Interviewer: The target is a bacterial flavin reductase domain FMN-binding protein, with this sequence: MLKVIKPEAILDNPFKLIGKDQMLITACTKKISDDGNIITGRPNTMTANWGGLGVLWNKNVATVYIRPSRYTKEIIDETDTFSLSFLPERYKTALDYCGCHSGRNEDKFRATKLDVEYMNGTPWIKQARLVLFCQKLYSQELDSFKFVEEKVCNQFYRKNDFHTIYIGEITKVLAESRDLK

The starting nanobody, numbered sequentially along its chain, is: EVQLLESGGGEVQPGGSLRLSCAASGFTISYVYMSWYRQAPGKQREWVSIIINDGRIGYAESVKGRFTISRDNAKNTLYLQMSSLRAEDTAVYYCARAVDVFGQTITRNDFAYWGQGTLVTVKP

Predicted structure:
Amino acid sequence: MLKVIKPEAILDNPFKLIGKDQMLITACTKKISDDGNIITGRPNTMTANWGGLGVLWNKNVATVYIRPSRYTKEIIDETDTFSLSFLPERYKTALDYCGCHSGRNEDKFRATKLDVEYMNGTPWIKQARLVLFCQKLYSQELDSFKFVEEKVCNQFYRKNDFHTIYIGEITKVLAESRDLK
Amino acid sequence: EVQLLESGGGEVQPGGSLRLSCAASGFTISYVYMSWYRQAPGKQREWVSIIINDGRIGYAESVKGRFTISRDNAKNTLYLQMSSLRAEDTAVYYCARAVDVFGQTITRNDFAYWGQGTLVTVKP
Repeated sequence: MLKVIKPEAILDNPFKLIGKDQMLITACTKKISDDGNIITGRPNTMTANWGGLGVLWNKNVATVYIRPSRYTKEIIDETDTFSLSFLPERYKTALDYCGCHSGRNEDKFRATKLDVEYMNGTPWIKQARLVLFCQKLYSQELDSFKFVEEKVCNQFYRKNDFHTIYIGEITKVLAESRDLK
Repeated sequence: EVQLLESGGGEVQPGGSLRLSCAASGFTISYVYMSWYRQAPGKQREWVSIIINDGRIGYAESVKGRFTISRDNAKNTLYLQMSSLRAEDTAVYYCARAVDVFGQTITRNDFAYWGQGTLVTVKP
């Protein structure tokens, strides 16, 4: 059972949560119909293990990084929100799949048996134990001229496929109930 | 507590203009979907316009090109600029806010917070 909590109540260590357990970045496009409905496009998800949680502009924010080759980038650039879903360890095979396959030519949710749910038109993964809903605030492609440590650029961007940084405000958090005593 | 307070209605001649305001409190308007609806006497409420979180906007076909929705996030206020008004625009105008929606589509039924409305009368 997931409950709404404040971002400040997240107890997970972000280095393990993001870097080891990994997350699913999930988004879909949004369209306003002729009668005022908000209709979502086909959702897509990708596995990510680079990111951050912090405070910027007096807001609780999440930071994610997406390469230009990922189908998810095309979707996240054409919408206002995205979610970060953190799944229990038993779903590691699904996370590996979403990290190695493109949703451009397949339905990853069908392939992994992950279920999509929606919150105000933002898709998220039903199997998650923790979900962060993010409203985009800022995006910027990494600038090759700004690498102070040049070998980082050489190691990770030999193909000039620089990540785009997305900073999103965390506007809602869903988490499993904790045993309070 | 969520509150929505419309103002700016009144009488106007055909072809005239009015600006409606909706002062919101208890929430931040840039975090939710906001809409204008209207209800003419004896008719069902109809959708007029919507603005969503990233500023994208939709209009009903009957008002497209004549009405402009906007918001001032610093004042937490939604606006509807109406121009080229016609007799069929006579209605009580409501601003509305969506509730949390768990389905894929957000519809009229998902707008559950409403102001009291402001009357716009376009003389025949």

Designer: Every structure and outcome here is a computed prediction, and none is a laboratory measurement.

Interviewer: Does the binder mutant Y33H with Q104I undermine what the starting design already does well?

Designer: No, it is predicted to keep pace, so the starting design stays. In CDR1, His33 still touches target Ile38 and bonds to the target's Asn120 backbone, but loses tyrosine's hydrogen bond to target Lys30. In CDR3, Ile104 rests against target Tyr118 without glutamine's bond to target Thr40. Neither lost bond looks essential here.

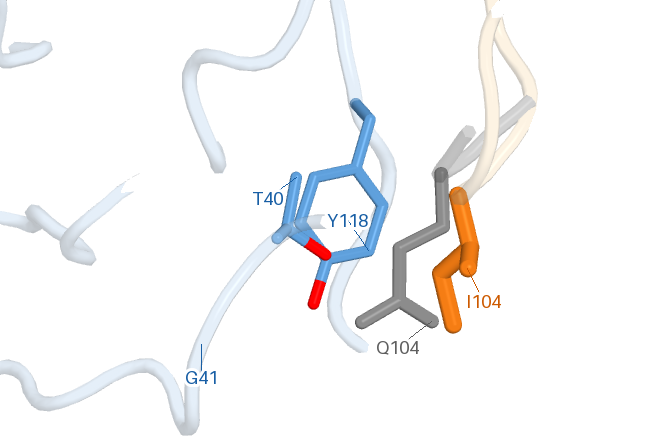
Q104I beside target Thr40 and Tyr118, with the old side chain gray, the new one orange and target residues blue. Throughout, dashed lines are the polar contacts of just the one model drawn; the text goes by what most predictions agree on, which may be fewer bonds.

Interviewer: D54S with Q104R: good idea or bad idea for binding?

Designer: Neither, really. Predicted binding holds steady, and neither is kept. Ser54 in CDR2 replaces a like-charge encounter with target Asp80 by hydrogen bonds. The longer Arg104 bonds to target Thr40, Tyr118 and the Gly41 backbone. That chemistry looks favorable, so the contacts don't explain the lack of gain.

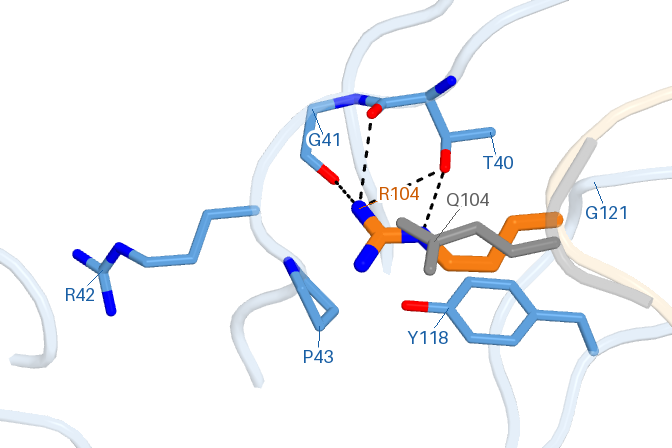
Q104R near target Thr40, Gly41 and Tyr118.

Interviewer: Would Y33I with T107F strengthen how the binder grips the target?

Designer: No, the predicted grip is far weaker, and both are dropped. Binder Tyr33 bonds to target Lys30 and Asn120, while Thr107 in CDR3 leans on target Asn37. The mutant cannot be placed reliably, so its contacts are unknown. Losing the polar ring, adding a bulky phenylalanine, or both could be responsible.

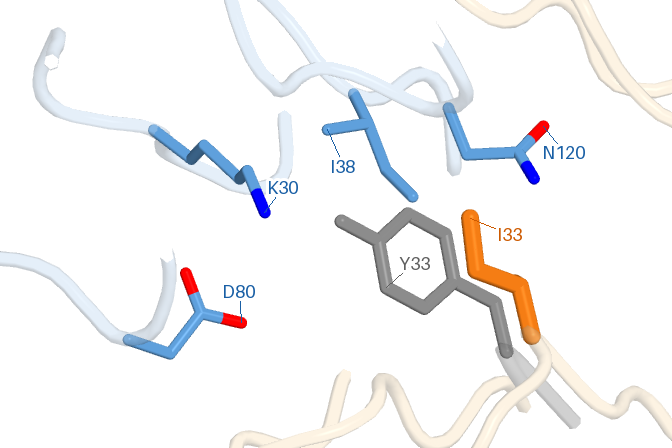
Y33I with target Lys30, Ile38, Asp80 and Asn120.

Interviewer: Does I50E with D100K undermine the best design so far?

Designer: Yes, severely in the prediction, so it is set aside. No dependable binding arrangement emerges. Ile50 in CDR2 normally meets target Ile32 and Ile38, an oily patch that probably suits glutamate poorly. Asp100 in CDR3 forms a salt bridge with target Lys172, which lysine would be expected to repel. Either substitution could do the damage.

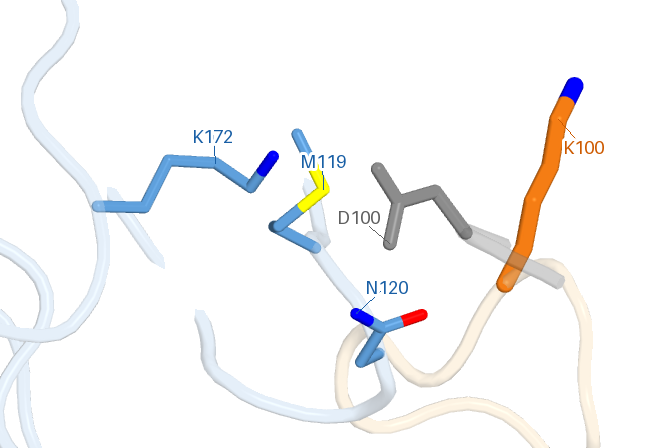
D100K laid onto the earlier design's pose, near target Met119, Asn120 and Lys172.

Interviewer: Would Y31R with V99G tighten the grip?

Designer: Yes, predicted binding strengthens, and this becomes the best design so far. In CDR1, Tyr31 hydrogen-bonds to target Lys59 and Glu169, whereas Arg31 forms a salt bridge with that glutamate and lies against target Thr171. Position 99 in CDR3 only grazes target Asn120 either way. The charge pair may help, or glycine may let the loop settle differently.

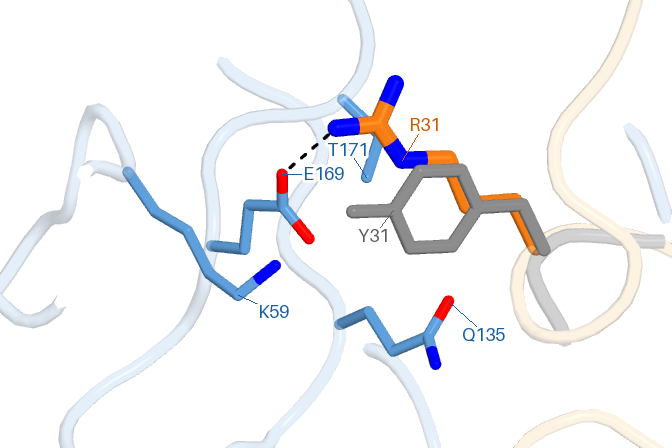
Y31R among target Lys59, Gln135, Glu169 and Thr171.

Interviewer: Is I52V with T107E a good idea or a bad one?

Designer: A bad one by the prediction: binding drops, and neither stays. Ile52 in CDR2 sits against target Ile32, which the shorter valine hardly reaches. Glu107 keeps threonine's contact with target Asn37 but adds a charge. Elsewhere, bonds to target Gln135 and Tyr118 disappear while other contacts form, so looser packing is only one possible cause.

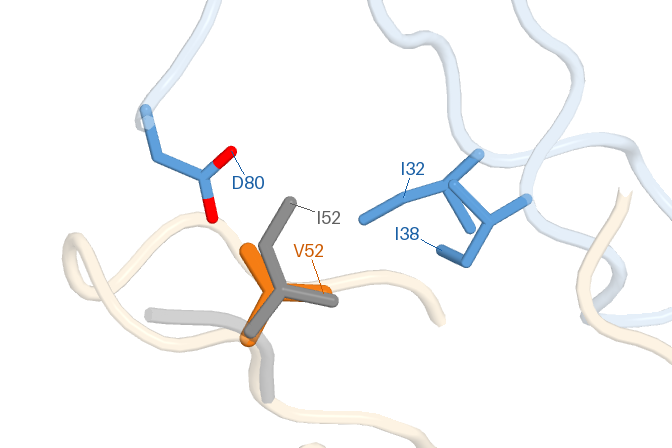
I52V near target Ile32, Ile38 and Asp80.

Interviewer: Does I50Y with F102M undermine what already works?

Designer: Yes, modelled binding is far worse, so both are discarded. Tyr50 retains contact with target Ile32 and Ile38 and extends to Gly36 and Asn37, but binder Ile52 loses target Ile32. In CDR3, Met102 touches target Met119 as phenylalanine does. The large tyrosine may crowd its neighbors, though the contacts don't clearly explain such a fall.

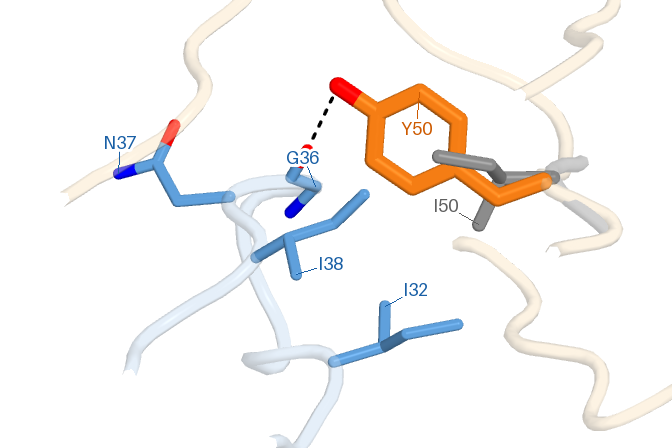
I50Y beside target Ile32, Gly36, Asn37 and Ile38.

Interviewer: D100E with V101T: good or bad for binding?

Designer: Good. Predicted affinity rises, and both carry forward. In the best design so far, binder Asp100 bonds to target Asn120 but no longer pairs with target Lys172. The longer Glu100 restores that salt bridge. Binder Thr101 holds target Asn120 through its backbone, just as valine does. The extra reach is a plausible explanation, but threonine may contribute too.

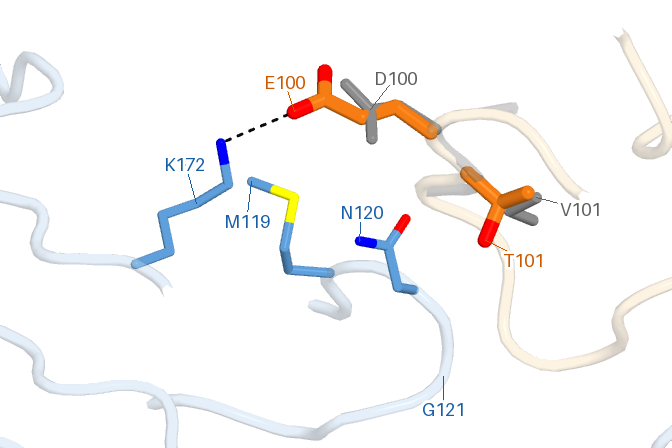
V101T and D100E near target Met119, Asn120 and Lys172.

Interviewer: Would N53T with A98L strengthen the binder's hold?

Designer: Yes, the computed hold is stronger, making this the best design so far. In CDR2, Asn53 hydrogen-bonds to target Gln135. Thr53 still touches that residue but bonds to target Asp80, a natural partner for a hydroxyl, and binder Tyr33 settles against the same aspartate. Position 98 in CDR3 has no consistent target contact before or after, so any effect of leucine is probably indirect.

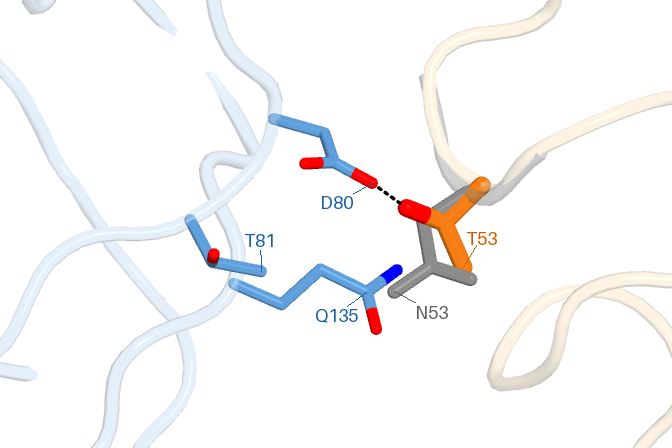
N53T with target Asp80, Thr81 and Gln135.

Interviewer: Does G99V with Q104E undermine that design?

Designer: No, it keeps pace in the prediction, without replacing it. Binder Val99, like glycine, only brushes target Asn120. Glu104 retains its backbone bond to target Thr40 and its contact with target Tyr118, but loses the side-chain bonds to both, perhaps because glutamate lacks glutamine's donor group. New packing by binder Leu98 and Ile106 against target Asn120 may compensate.

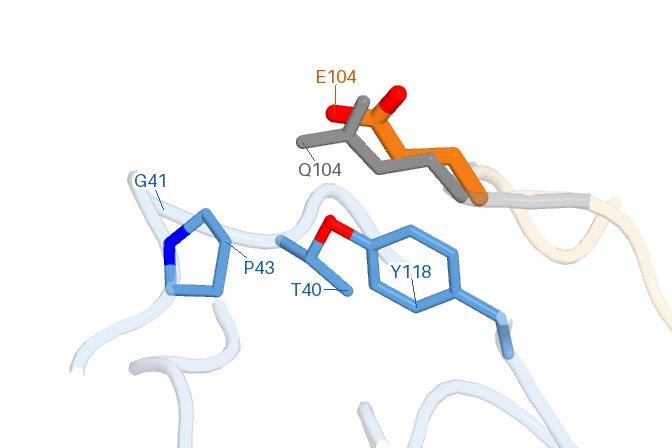
Q104E beside target Thr40, Pro43 and Tyr118.

Interviewer: And I57T with Q104E, good idea or bad?

Designer: Neither. Expected binding is about level, and the design stays as it is. Position 57 in CDR2 hardly reaches target Ile32 with either side chain. Binder Glu104 again gives up side-chain bonds to target Thr40 and Tyr118 while staying against the ring, which suggests those bonds are dispensable.

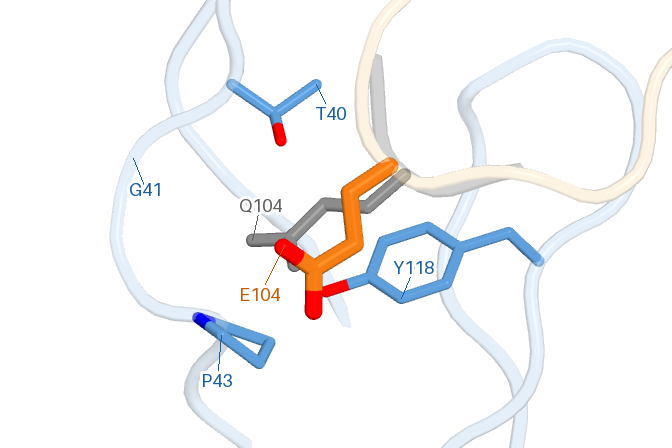
Q104E near target Thr40, Gly41 and Tyr118.

Interviewer: Would R31Y with G103S strengthen the grip?

Designer: No, predicted binding stays roughly where it is, and neither is adopted. Binder Tyr31 trades the salt bridge with target Glu169 for hydrogen bonds to it and target Lys59, removing a positive charge near that lysine. Ser103 in CDR3, like glycine, only skims target Tyr118 and Gly121. Arginine apparently isn't required at binder position 31.

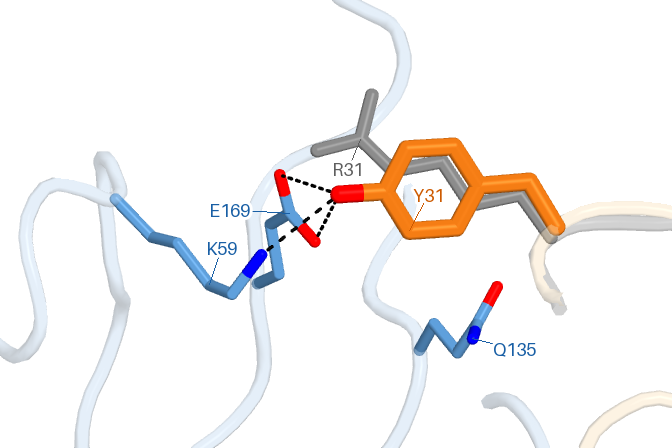
R31Y with target Lys59, Gln135 and Glu169.

Interviewer: Does R56N with Q104E undermine the best design so far?

Designer: Yes, predicted binding weakens, so both are left behind. Arg56 in CDR2 hydrogen-bonds to the backbone of target Lys30, whereas the shorter asparagine merely grazes target Ile32. Binder Glu104 loses the same bonds as before. Since Q104E is tolerated in two other pairings, losing arginine is the likelier cause.

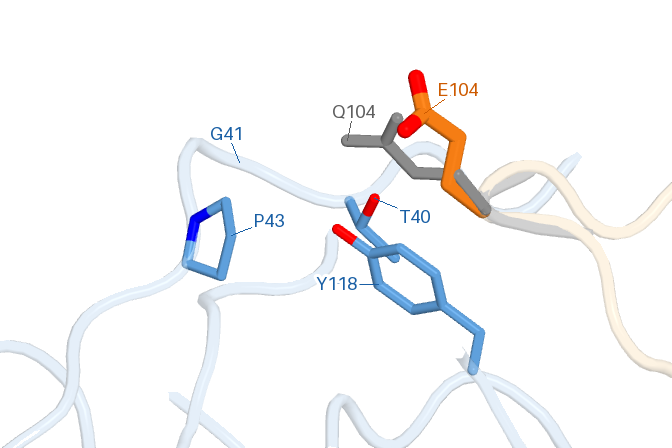
Q104E among target Thr40, Gly41, Pro43 and Tyr118.

Interviewer: T101L with G103M: good idea or bad idea?

Designer: Bad. Computed binding drops sharply, and neither is retained. Binder Leu101 keeps the backbone bonds to target Asn120, and Met103 has as little contact with target Tyr118 and Gly121 as glycine. Binder Gln104 does lose its backbone bond to target Thr40. The added bulk may distort CDR3, but the substituted residues' own contacts don't explain the loss.

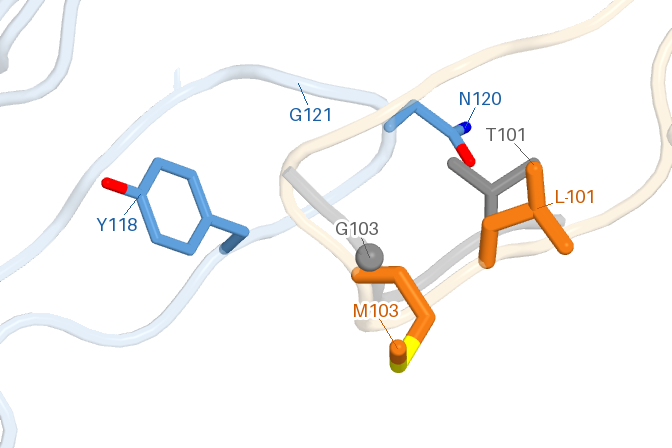
T101L and G103M near target Tyr118, Asn120 and Gly121.

Interviewer: Would Y33W with R56L give a stronger hold?

Designer: No, the predicted hold is much weaker, and the mutant is dropped. Binder Trp33 lies against target Lys30 and Ile38 but lacks tyrosine's hydrogen bonds to target Lys30 and Asp80. Leu56 touches target Lys30 and Ile32 without arginine's bond to the backbone. Nonpolar contact seems a poor replacement for these polar links, though the two effects can't be separated.

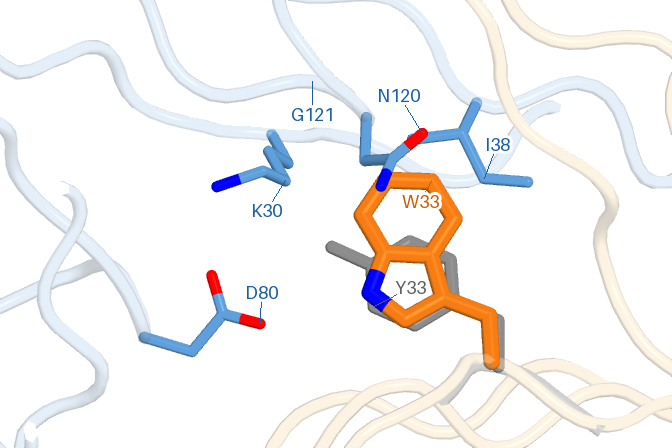
Y33W beside target Lys30, Ile38 and Asp80.

Interviewer: Does R31T with T107V undermine the interface?

Designer: No, modelled binding is about the same, and the best design so far stands. The short Thr31 loses the salt bridge to target Glu169 and scarcely meets target Gln135. It also avoids the like charge of target Lys59, which may offset the loss. Binder Val107, similar in shape to threonine, still rests on target Asn37.

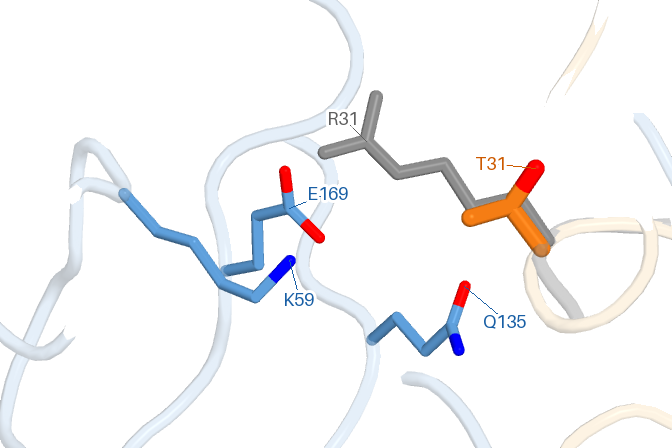
R31T near target Lys59, Gln135 and Glu169.

Interviewer: R31K with F102E: good or bad for binding?

Designer: Neither, really. Predicted affinity holds, and neither is taken up. Binder Lys31 mirrors arginine, pairing with target Glu169 near target Lys59. Glu102 gives up phenylalanine's contact with target Met119 and only brushes target Tyr118. New contacts, including a backbone bond from binder Gly99 to target Asn120, may make up the difference.

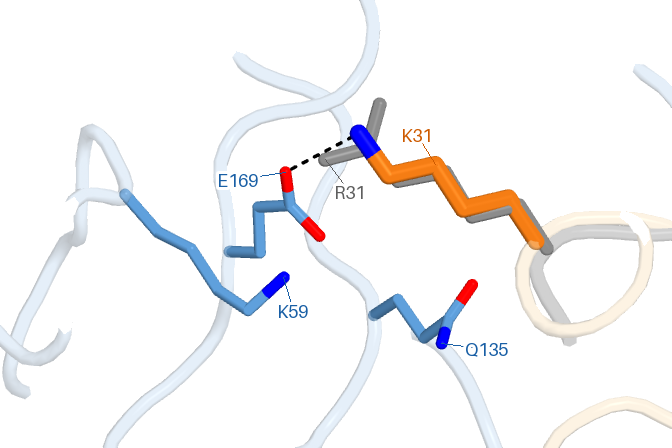
R31K beside target Lys59, Gln135 and Glu169.

Interviewer: Which design is best overall?

Designer: The one carrying Y31R, N53T, A98L, V99G, D100E and V101T. It is predicted to bind far better than the start, with a confidently modelled interface. Its sequence is: EVQLLESGGGEVQPGGSLRLSCAASGFTISRVYMSWYRQAPGKQREWVSIIITDGRIGYAESVKGRFTISRDNAKNTLYLQMSSLRAEDTAVYYCARLGETFGQTITRNDFAYWGQGTLVTVKP

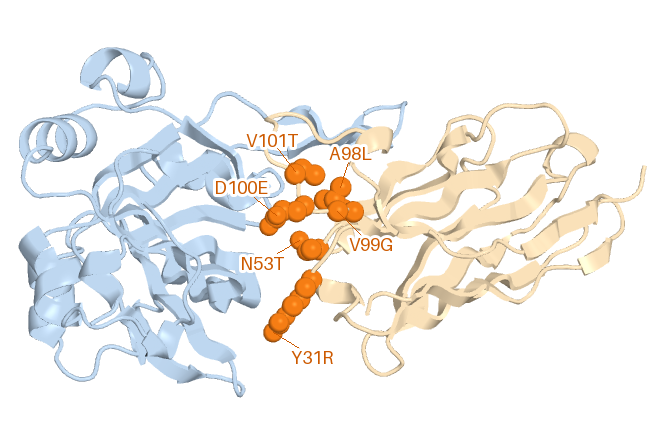
The final complex, with the target pale blue, the binder pale orange and side chains that differ from the start as orange spheres.

Interviewer: What does this target want from a binder?

Designer: The predictions favor a CDR3 held by its backbone, with binder Thr101 bonded to target Asn120, Gln104 to target Thr40 and Ile106 to target Ile38. They also favor Glu100 reaching target Lys172 and Thr53 bonding to target Asp80, although each arrives with a second substitution.

Around target Lys30 and Asp80, they favor polar partners: binder Tyr33, where histidine is tolerated in the starting design, and the long Arg56. The patch at target Ile32 and Ile38 seems to suit isoleucine at binder positions 50 and 52, while framework Trp47 covers target Asp34 to Gly36. Binder positions 31 and 104 accept varied chemistry, and Phe102 appears replaceable.

Judging from paired substitutions, the predictions disfavor glutamate or tyrosine at binder position 50, lysine at 100, isoleucine or tryptophan at 33, shorter side chains at 56, and added bulk at 101 and 103 together.